# Nanobody mutations at the surface of a TNase-like protein

The starting design was a 125-residue nanobody (VHH) modelled against a TNase-like domain-containing protein from an Alphaproteobacteria bacterium.

Target: MRQGWAAWTAQAVALAAAAWVFVAPAPATAQEATVSGRARALQADQIVIGTQRISLWGIDAPDPDQDRECVASNRVFYGCYTNAKRALEILVDLGPVECKDTGQKNYVNFPYMTCTMGGIDIAEDLVKSGWAFAFRLQTDKYVAAEATAKAAKKGMWQDGIRYTLPWEWREMNGRPLLGP

Starting nanobody: QVQLVESGGGSVQAGGSLRLSCAASGRISSNDDMAWFRQAPGKERENVAVILADGGRTYYAESVKGRFTISRDNAKNTVYLQMNSLKPEDTAVYYCAAYVLEPISGYHAEYKRYWGQGTQVTVSS

The two are predicted to dock like this:
């Protein structure tokens, strides 16, 4: 009768496979590349803290040269860049900013970072206000915030606002996708 | 052509409340973002609260969040700062500010910031 020893070998192989799947050594301590301090807006999706220039991770806001392509129908010419930069300036003017490096960099090697002010995720707030788009090439993190802003017709989602998506505008004008 | 007049300052004991008012006139309207700033002796002027024209959204400095409330009455062209649970470190001159979008060229504009003269708030222990 050969059934008893075959069942034992099958169980022994299963236990050996389970023993072989032990937890890998703990990953190396994550390098914490953080920058904190008072920030100033450089562009609609870029800040500076001290001498460190920072691009906001996961979003894309109008570039400076796009301003003339975006007009609110109910106002004198305002431009999407001017308004988007203002939205960023409001947040960073209220207190210190804390940023964590994502390890990704833009075309000119400025780091992409996730930044907060007083617990507010700055990138998320810009998207919720309708002055930045979720940049799905980088992450899906802000897609829900964008859907909310669009449904509420905030910022660039207002009726009568005309705009070109910033990454499409860069492509049309021979600019790098991960711009400065 | 732009005028901001603050009122409602004064002296109060710690834990007390004050309500500041800022009457706006001239070119300032309900379409302009408004803010309160303060300057304590020997310190730089700091932004404490902002109210946007867009839906009346508000933002606060961490030091005042939960204690101060900015609001506006568009019919009176007036912005308020309700200050509750006041602390001695809130002692400062409080300034109203307005952000007015002004054209620079045919298709460019920038925000100009206009100030009131300020109102003193003193919070004693």

Numbering runs sequentially along each chain, not by an antibody scheme. All structures and binding changes here were computed, not measured.

The nanobody sat mainly along the target helix spanning Thr82 to Leu94. CDR3 covered one end, with Tyr99 and Tyr111 against target Arg86, which also paired with Asp33 of CDR1. Further along, Val50 and Tyr59 of CDR2 met a hydrophobic patch around target Ile90, and framework Asn47 hydrogen-bonded to target Asp93. Each step mutated the best design so far, called the template.

## CDR2 and its surroundings

Step 1 made L52I and R113K. Binder Leu52 had only grazed target Ile90, as Arg113 had target Asp93. Against the template, the pair was computed to be positive for binding. Ile52 now rested on Ile90, while Lys113 had no lasting contact. The branched isoleucine may have fitted the hydrophobic patch better, though neither mutation was tried alone. Both were carried forward.

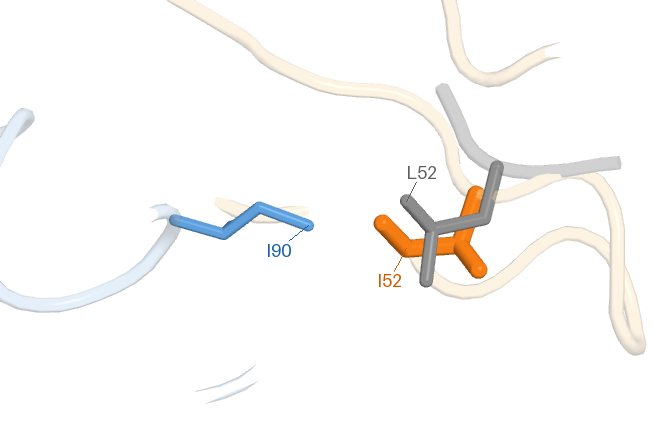
L52I beside target Ile90, with the old side chain gray, the new one orange and target residues blue. Each close-up shows one of several predicted models, with close polar atoms joined by dashes; the text follows the consensus of the predictions, so the two can differ.

Step 2 combined D33R and R57K. In this template, binder Asp33 lay only loosely against target Arg86 and Ile90, while Arg57 formed a salt bridge with target Asp125 and leaned on Ser129. The predicted outcome was a large loss of affinity, and the template stayed. No reliable pose emerged. Placing a positive charge beside Arg86 was a plausible cause, and lysine may also have been a poor substitute for arginine's broad guanidinium group.

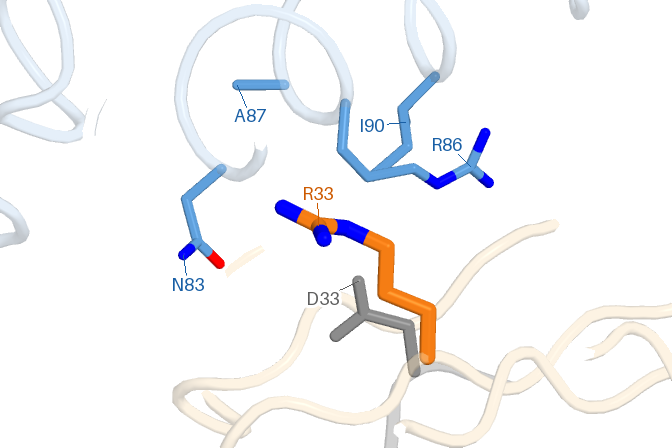
D33R, laid onto the earlier design's pose, with target Asn83, Arg86, Ala87 and Ile90.

Step 3 brought D54N, R57Y and A109S. Binder Asp54 had skimmed target Lys154 and Gly155, Arg57 held its salt bridge, and Ala109 brushed target Phe77 and Thr82. Placed in the template, these shifted predicted binding very unfavorably and were dropped. Tyr57 still touched Ser129 but could not pair with Asp125, Asn54 lost contact, and Ser109 lay on Phe77. Binder Val50 and Tyr107 also let go of target Leu94 and Phe77, respectively. Lost charge pairing probably contributed.

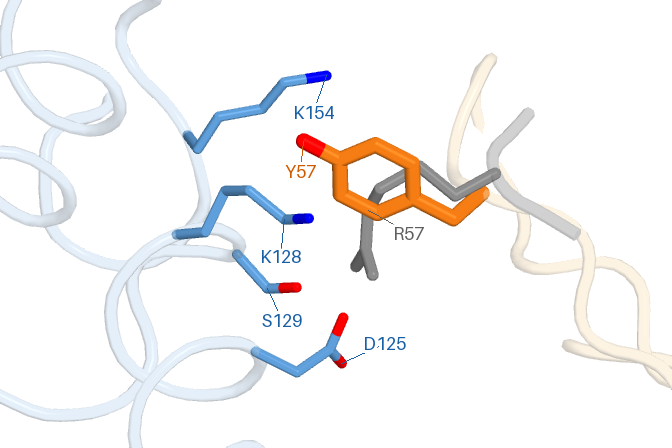
R57Y with target Asp125, Lys128, Ser129 and Lys154.

## CDR3 along the helix and the Phe77 loop

Step 4 made S105G and Y111F. Binder Ser105 had no steady partner, whereas Tyr111 lay on target Thr82 and Arg86 and hydrogen-bonded to Asn83. With these in place, predicted binding rose. Phe111 nestled against all three without the hydrogen bond, and Gly105 stayed clear of the target. The ring apparently mattered more than its hydroxyl, although glycine could have helped by easing the loop's turn. This became the template.

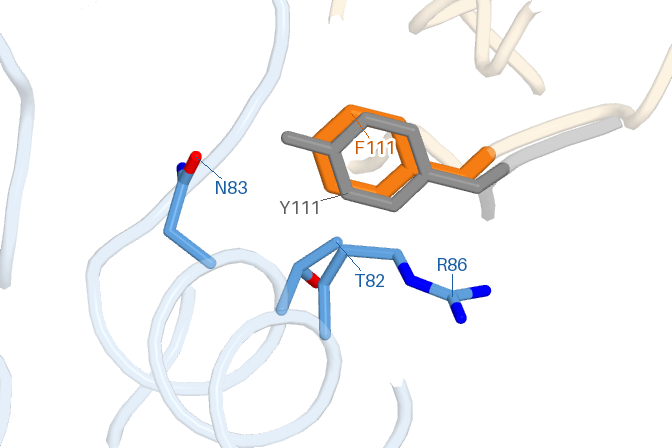
Y111F with target Thr82, Asn83 and Arg86.

Step 5 tried L101F and Y107F, where binder Leu101 had rested on target Tyr78 and Tyr107 on target Arg68. The computed result was about flat for binding, so the template stood. Phe101 moved to Thr82, and Phe107 touched both Arg68 and Phe77. Both side chains could still pack against the target, perhaps explaining the small difference.

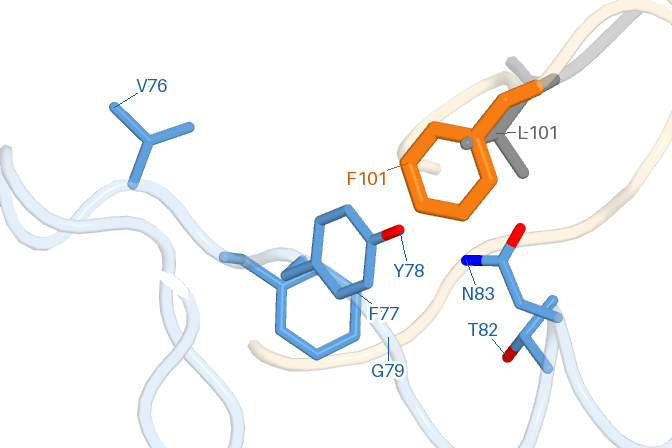
L101F with target Val76, Phe77, Tyr78, Gly79, Thr82 and Asn83.

Step 6 paired Y99W with F111T. Both original binder rings lay against target Arg86, with Phe111 also covering Thr82 and Asn83. The prediction was a steep loss of affinity, and neither was kept. Trp99 reached Ile90 as well as Arg86, but Thr111 hardly met Thr82 or Arg86. Threonine was probably too small to replace the ring, though tryptophan's own effect remained unknown.

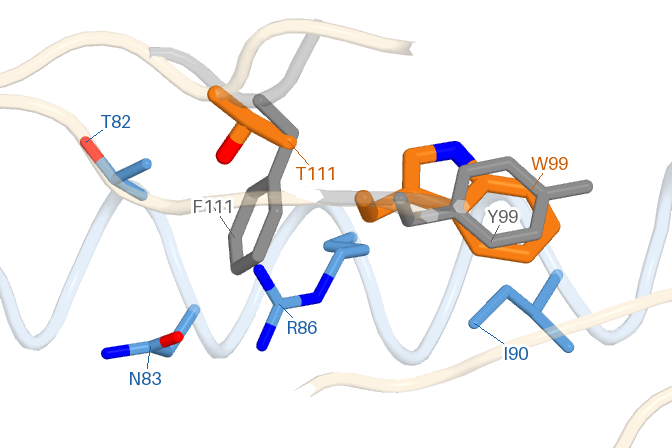
F111T and Y99W with target Thr82, Asn83, Arg86 and Ile90.

## The hydrophobic patch and the CDR3 contacts

Step 7 introduced V50G and Y107N. Binder Val50 had sat on target Ile90 and Leu94, and Tyr107 on target Arg68. Added to the template, they moved predicted binding sharply downward and were discarded. The model found no convincing pose. Removing valine's side chain and tyrosine's ring may have weakened two separate parts of the interface at once.

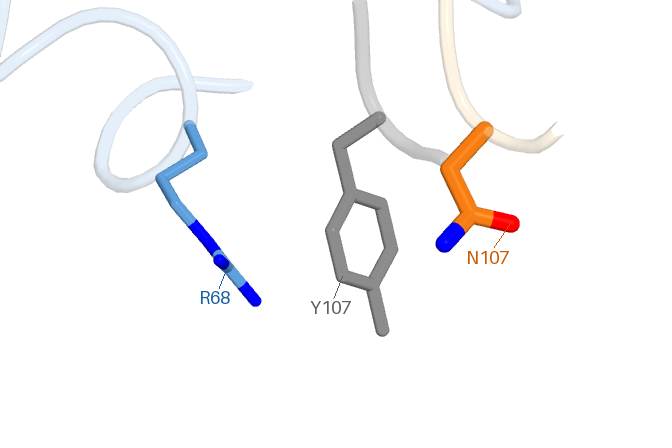
Y107N, laid onto the earlier design's pose, with target Arg68.

Step 8 made V50F and F111W, enlarging the binder side chains over target Ile90 and Leu94 and over target Thr82, Asn83 and Arg86. With both in place, expected binding fell heavily, leaving the template unchanged. No trustworthy pose was available to inspect. Crowding was a reasonable guess, since a snug hydrophobic site can be sensitive to size.

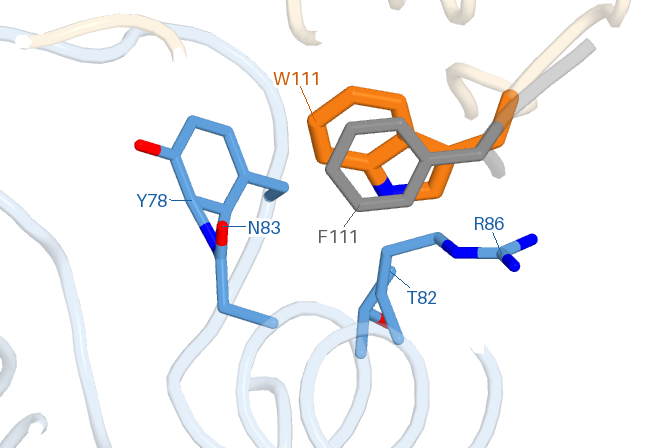
F111W, laid onto the earlier design's pose, with target Tyr78, Thr82, Asn83 and Arg86.

Step 9 combined Y59P and L101H. Binder Tyr59 had lain across target Leu91, Leu94 and Asp125, hydrogen-bonding to the last, and Leu101 touched target Tyr78. The pair was computed to be strongly negative for binding and was set aside. The binding pose was uncertain. Proline offers neither an aromatic face nor a hydroxyl and can distort a strand, but histidine may have shared the blame.

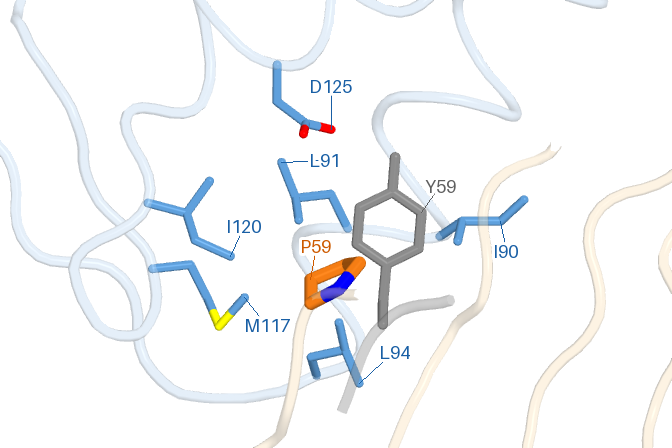
Y59P with target Ile90, Leu91, Leu94, Met117, Ile120 and Asp125.

## The CDR3 tip

Step 10 made L101E, P103N and Y107A. Binder Leu101 and Tyr107 had contacted target Tyr78 and Arg68, respectively, while Pro103 had no regular partner. The predicted outcome was a loss of affinity, so the template was retained. None of the new residues held on to the target, suggesting that packing had been given up with nothing gained in return.

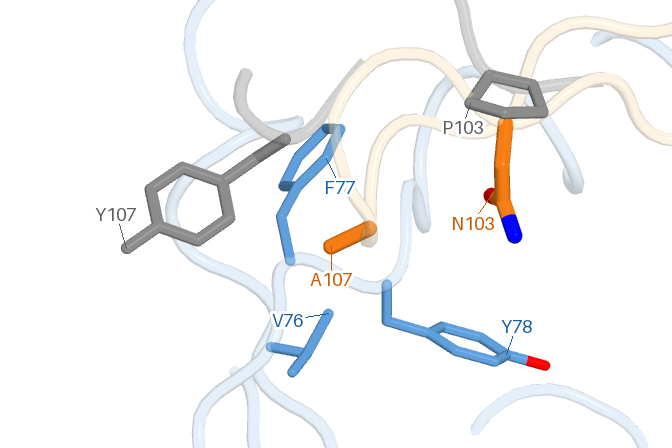
Y107A and P103N, with the old binder laid onto the new pose, near target Val76, Phe77 and Tyr78.

Step 11 tried L101N and H108D. Binder Leu101 sat on target Tyr78, and His108 lightly touched target Arg68 and Phe77. In the template, they left predicted binding roughly where it was and were not adopted. Asn101 lay on Thr82 and hydrogen-bonded to Asn83 and Arg86, while Asp108 made no steady contact. Binder Tyr99 gained target Ile90, but Phe111 lost Asn83. The new interactions may simply have offset the lost ones.

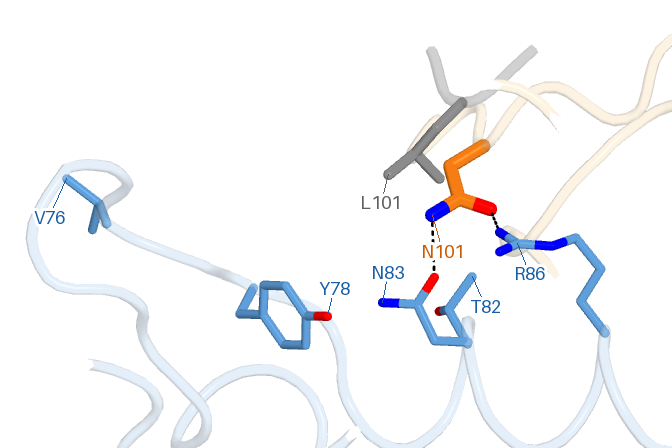
L101N with target Val76, Tyr78, Thr82, Asn83 and Arg86.

## The tyrosines along the helix

Step 12 paired Y59T with Y99I. Binder Tyr59 had spanned target Leu91, Leu94 and Asp125, and Tyr99 had rested on target Arg86. With these substitutions, modelled binding fell a long way, and the template stayed. The variant had no dependable pose. Short, branched side chains probably lacked the tyrosines' reach and flat surfaces.

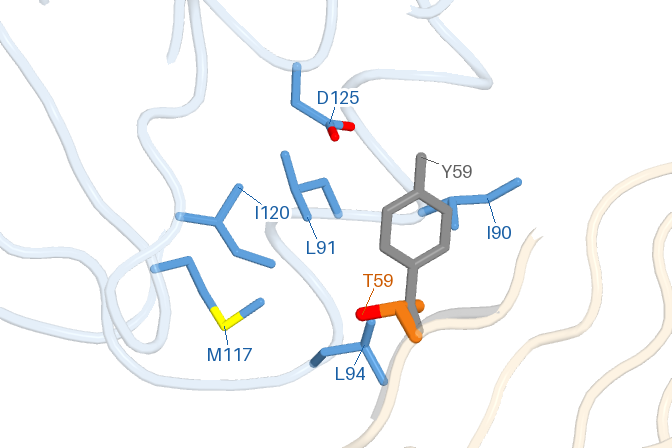
Y59T, laid onto the earlier design's pose, with target Ile90, Leu91, Leu94, Met117, Ile120 and Asp125.

Step 13 made Y99F and L101H, at the binder's contacts with target Arg86 and Tyr78. Compared with the template, the computed effect was strongly negative, and both were rejected. Yet Phe99 kept Arg86, His101 kept Tyr78 and added a hydrogen bond to Asn83, and binder Arg57 picked up target Ser129. These contacts did not explain the drop.

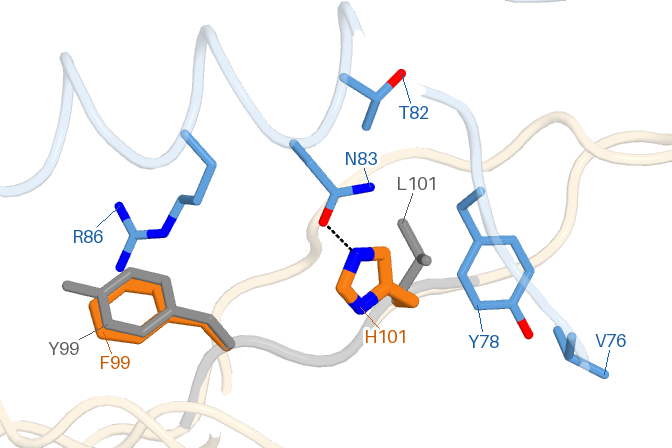
L101H and Y99F with target Val76, Tyr78, Thr82, Asn83 and Arg86.

## CDR1 and CDR3

Step 14 introduced D32N, P103I and H108S. Binder Asp32 and Pro103 had no stable contacts, and His108 just reached target Arg68 and Phe77. The prediction was a gain of affinity, and all three entered the template. Ile103 settled onto Phe77, Ser108 only grazed it, and Asn32 remained free. Elsewhere, binder Asp54 formed a salt bridge with target Lys154, while Asn47 stopped packing against target Asp93. Covering Phe77 with a hydrophobic side chain plausibly helped, but the contributions could not be separated.

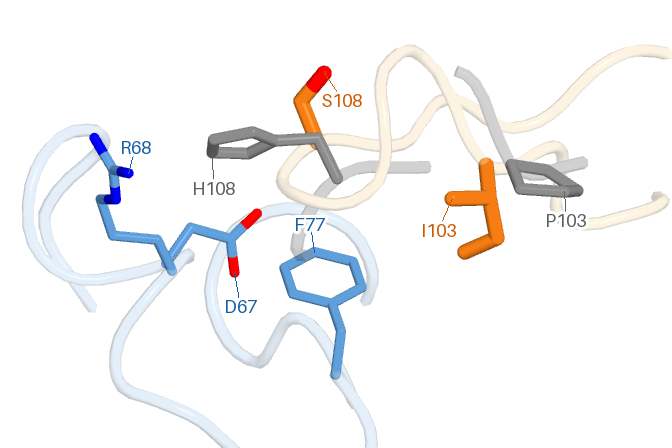
H108S and P103I with target Asp67, Arg68 and Phe77.

Step 15 combined D33P and F111M. Binder Asp33 now had a salt bridge to target Arg86, and Phe111 covered target Thr82, Asn83 and Arg86. Placed in the template, the pair shifted predicted binding very unfavorably and was dropped. Pro33 and Met111 each touched only Arg86. Losing both the charge pair and the ring's broad coverage was the likely cost.

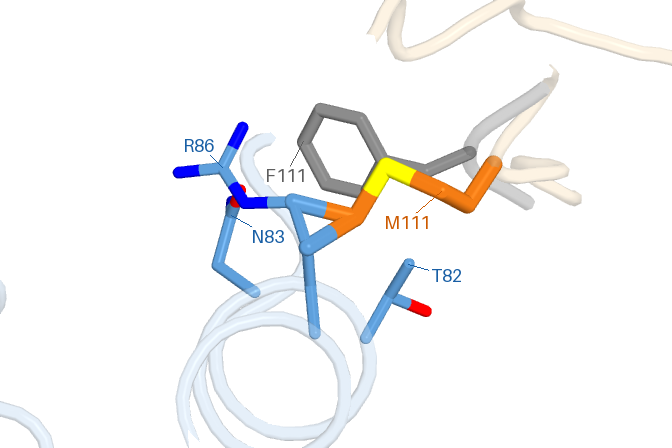
F111M with target Thr82, Asn83 and Arg86.

## The whole interface

The best design came from step 14 and carried D32N, L52I, P103I, S105G, H108S, Y111F and R113K. It was predicted to bind far better than the start, with a confidently modelled interface.

Final nanobody: QVQLVESGGGSVQAGGSLRLSCAASGRISSNNDMAWFRQAPGKERENVAVIIADGGRTYYAESVKGRFTISRDNAKNTVYLQMNSLKPEDTAVYYCAAYVLEIIGGYSAEFKKYWGQGTQVTVSS

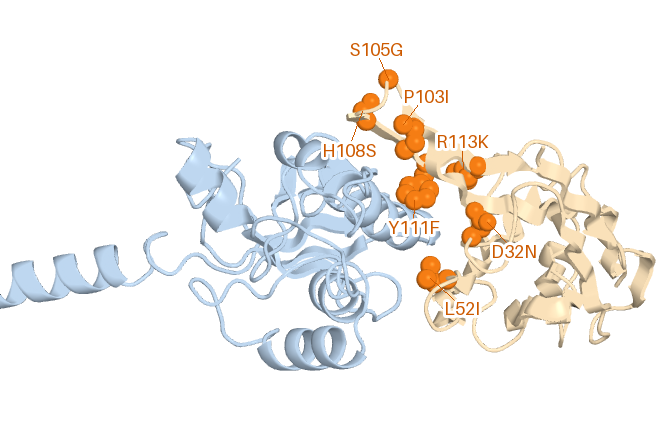
The final complex, with the target pale blue, the binder pale orange and side chains that differ from the start as orange spheres.

Because mutations came in groups, the preferences at single positions are inferences. Around target Arg86, the predictions favored an acidic partner at binder position 33, tyrosine at 99, and a phenyl ring at 111 that also covered Thr82 and Asn83. On the hydrophobic patch, they favored a compact valine at 50 and a tyrosine at 59, which lay across target Leu91, Leu94 and Ile120 and hydrogen-bonded to Asp125.

The favored design also paired binder Arg57 with target Asp125 and Asp54 with Lys154, and covered target Phe77 with the nonpolar Ile103 and Ala109. Its framework contributed hydrogen bonds from Asn47 to target Asp93 and from Lys65 to the backbone of target Gly118.

The predictions disfavored combinations that removed those charge pairs, resized positions 50 or 111 substantially, or replaced Tyr59 or Tyr99. Position 101 tolerated phenylalanine and asparagine, but both designs with histidine there fared badly, so an added hydrogen bond was no guarantee of better predicted binding.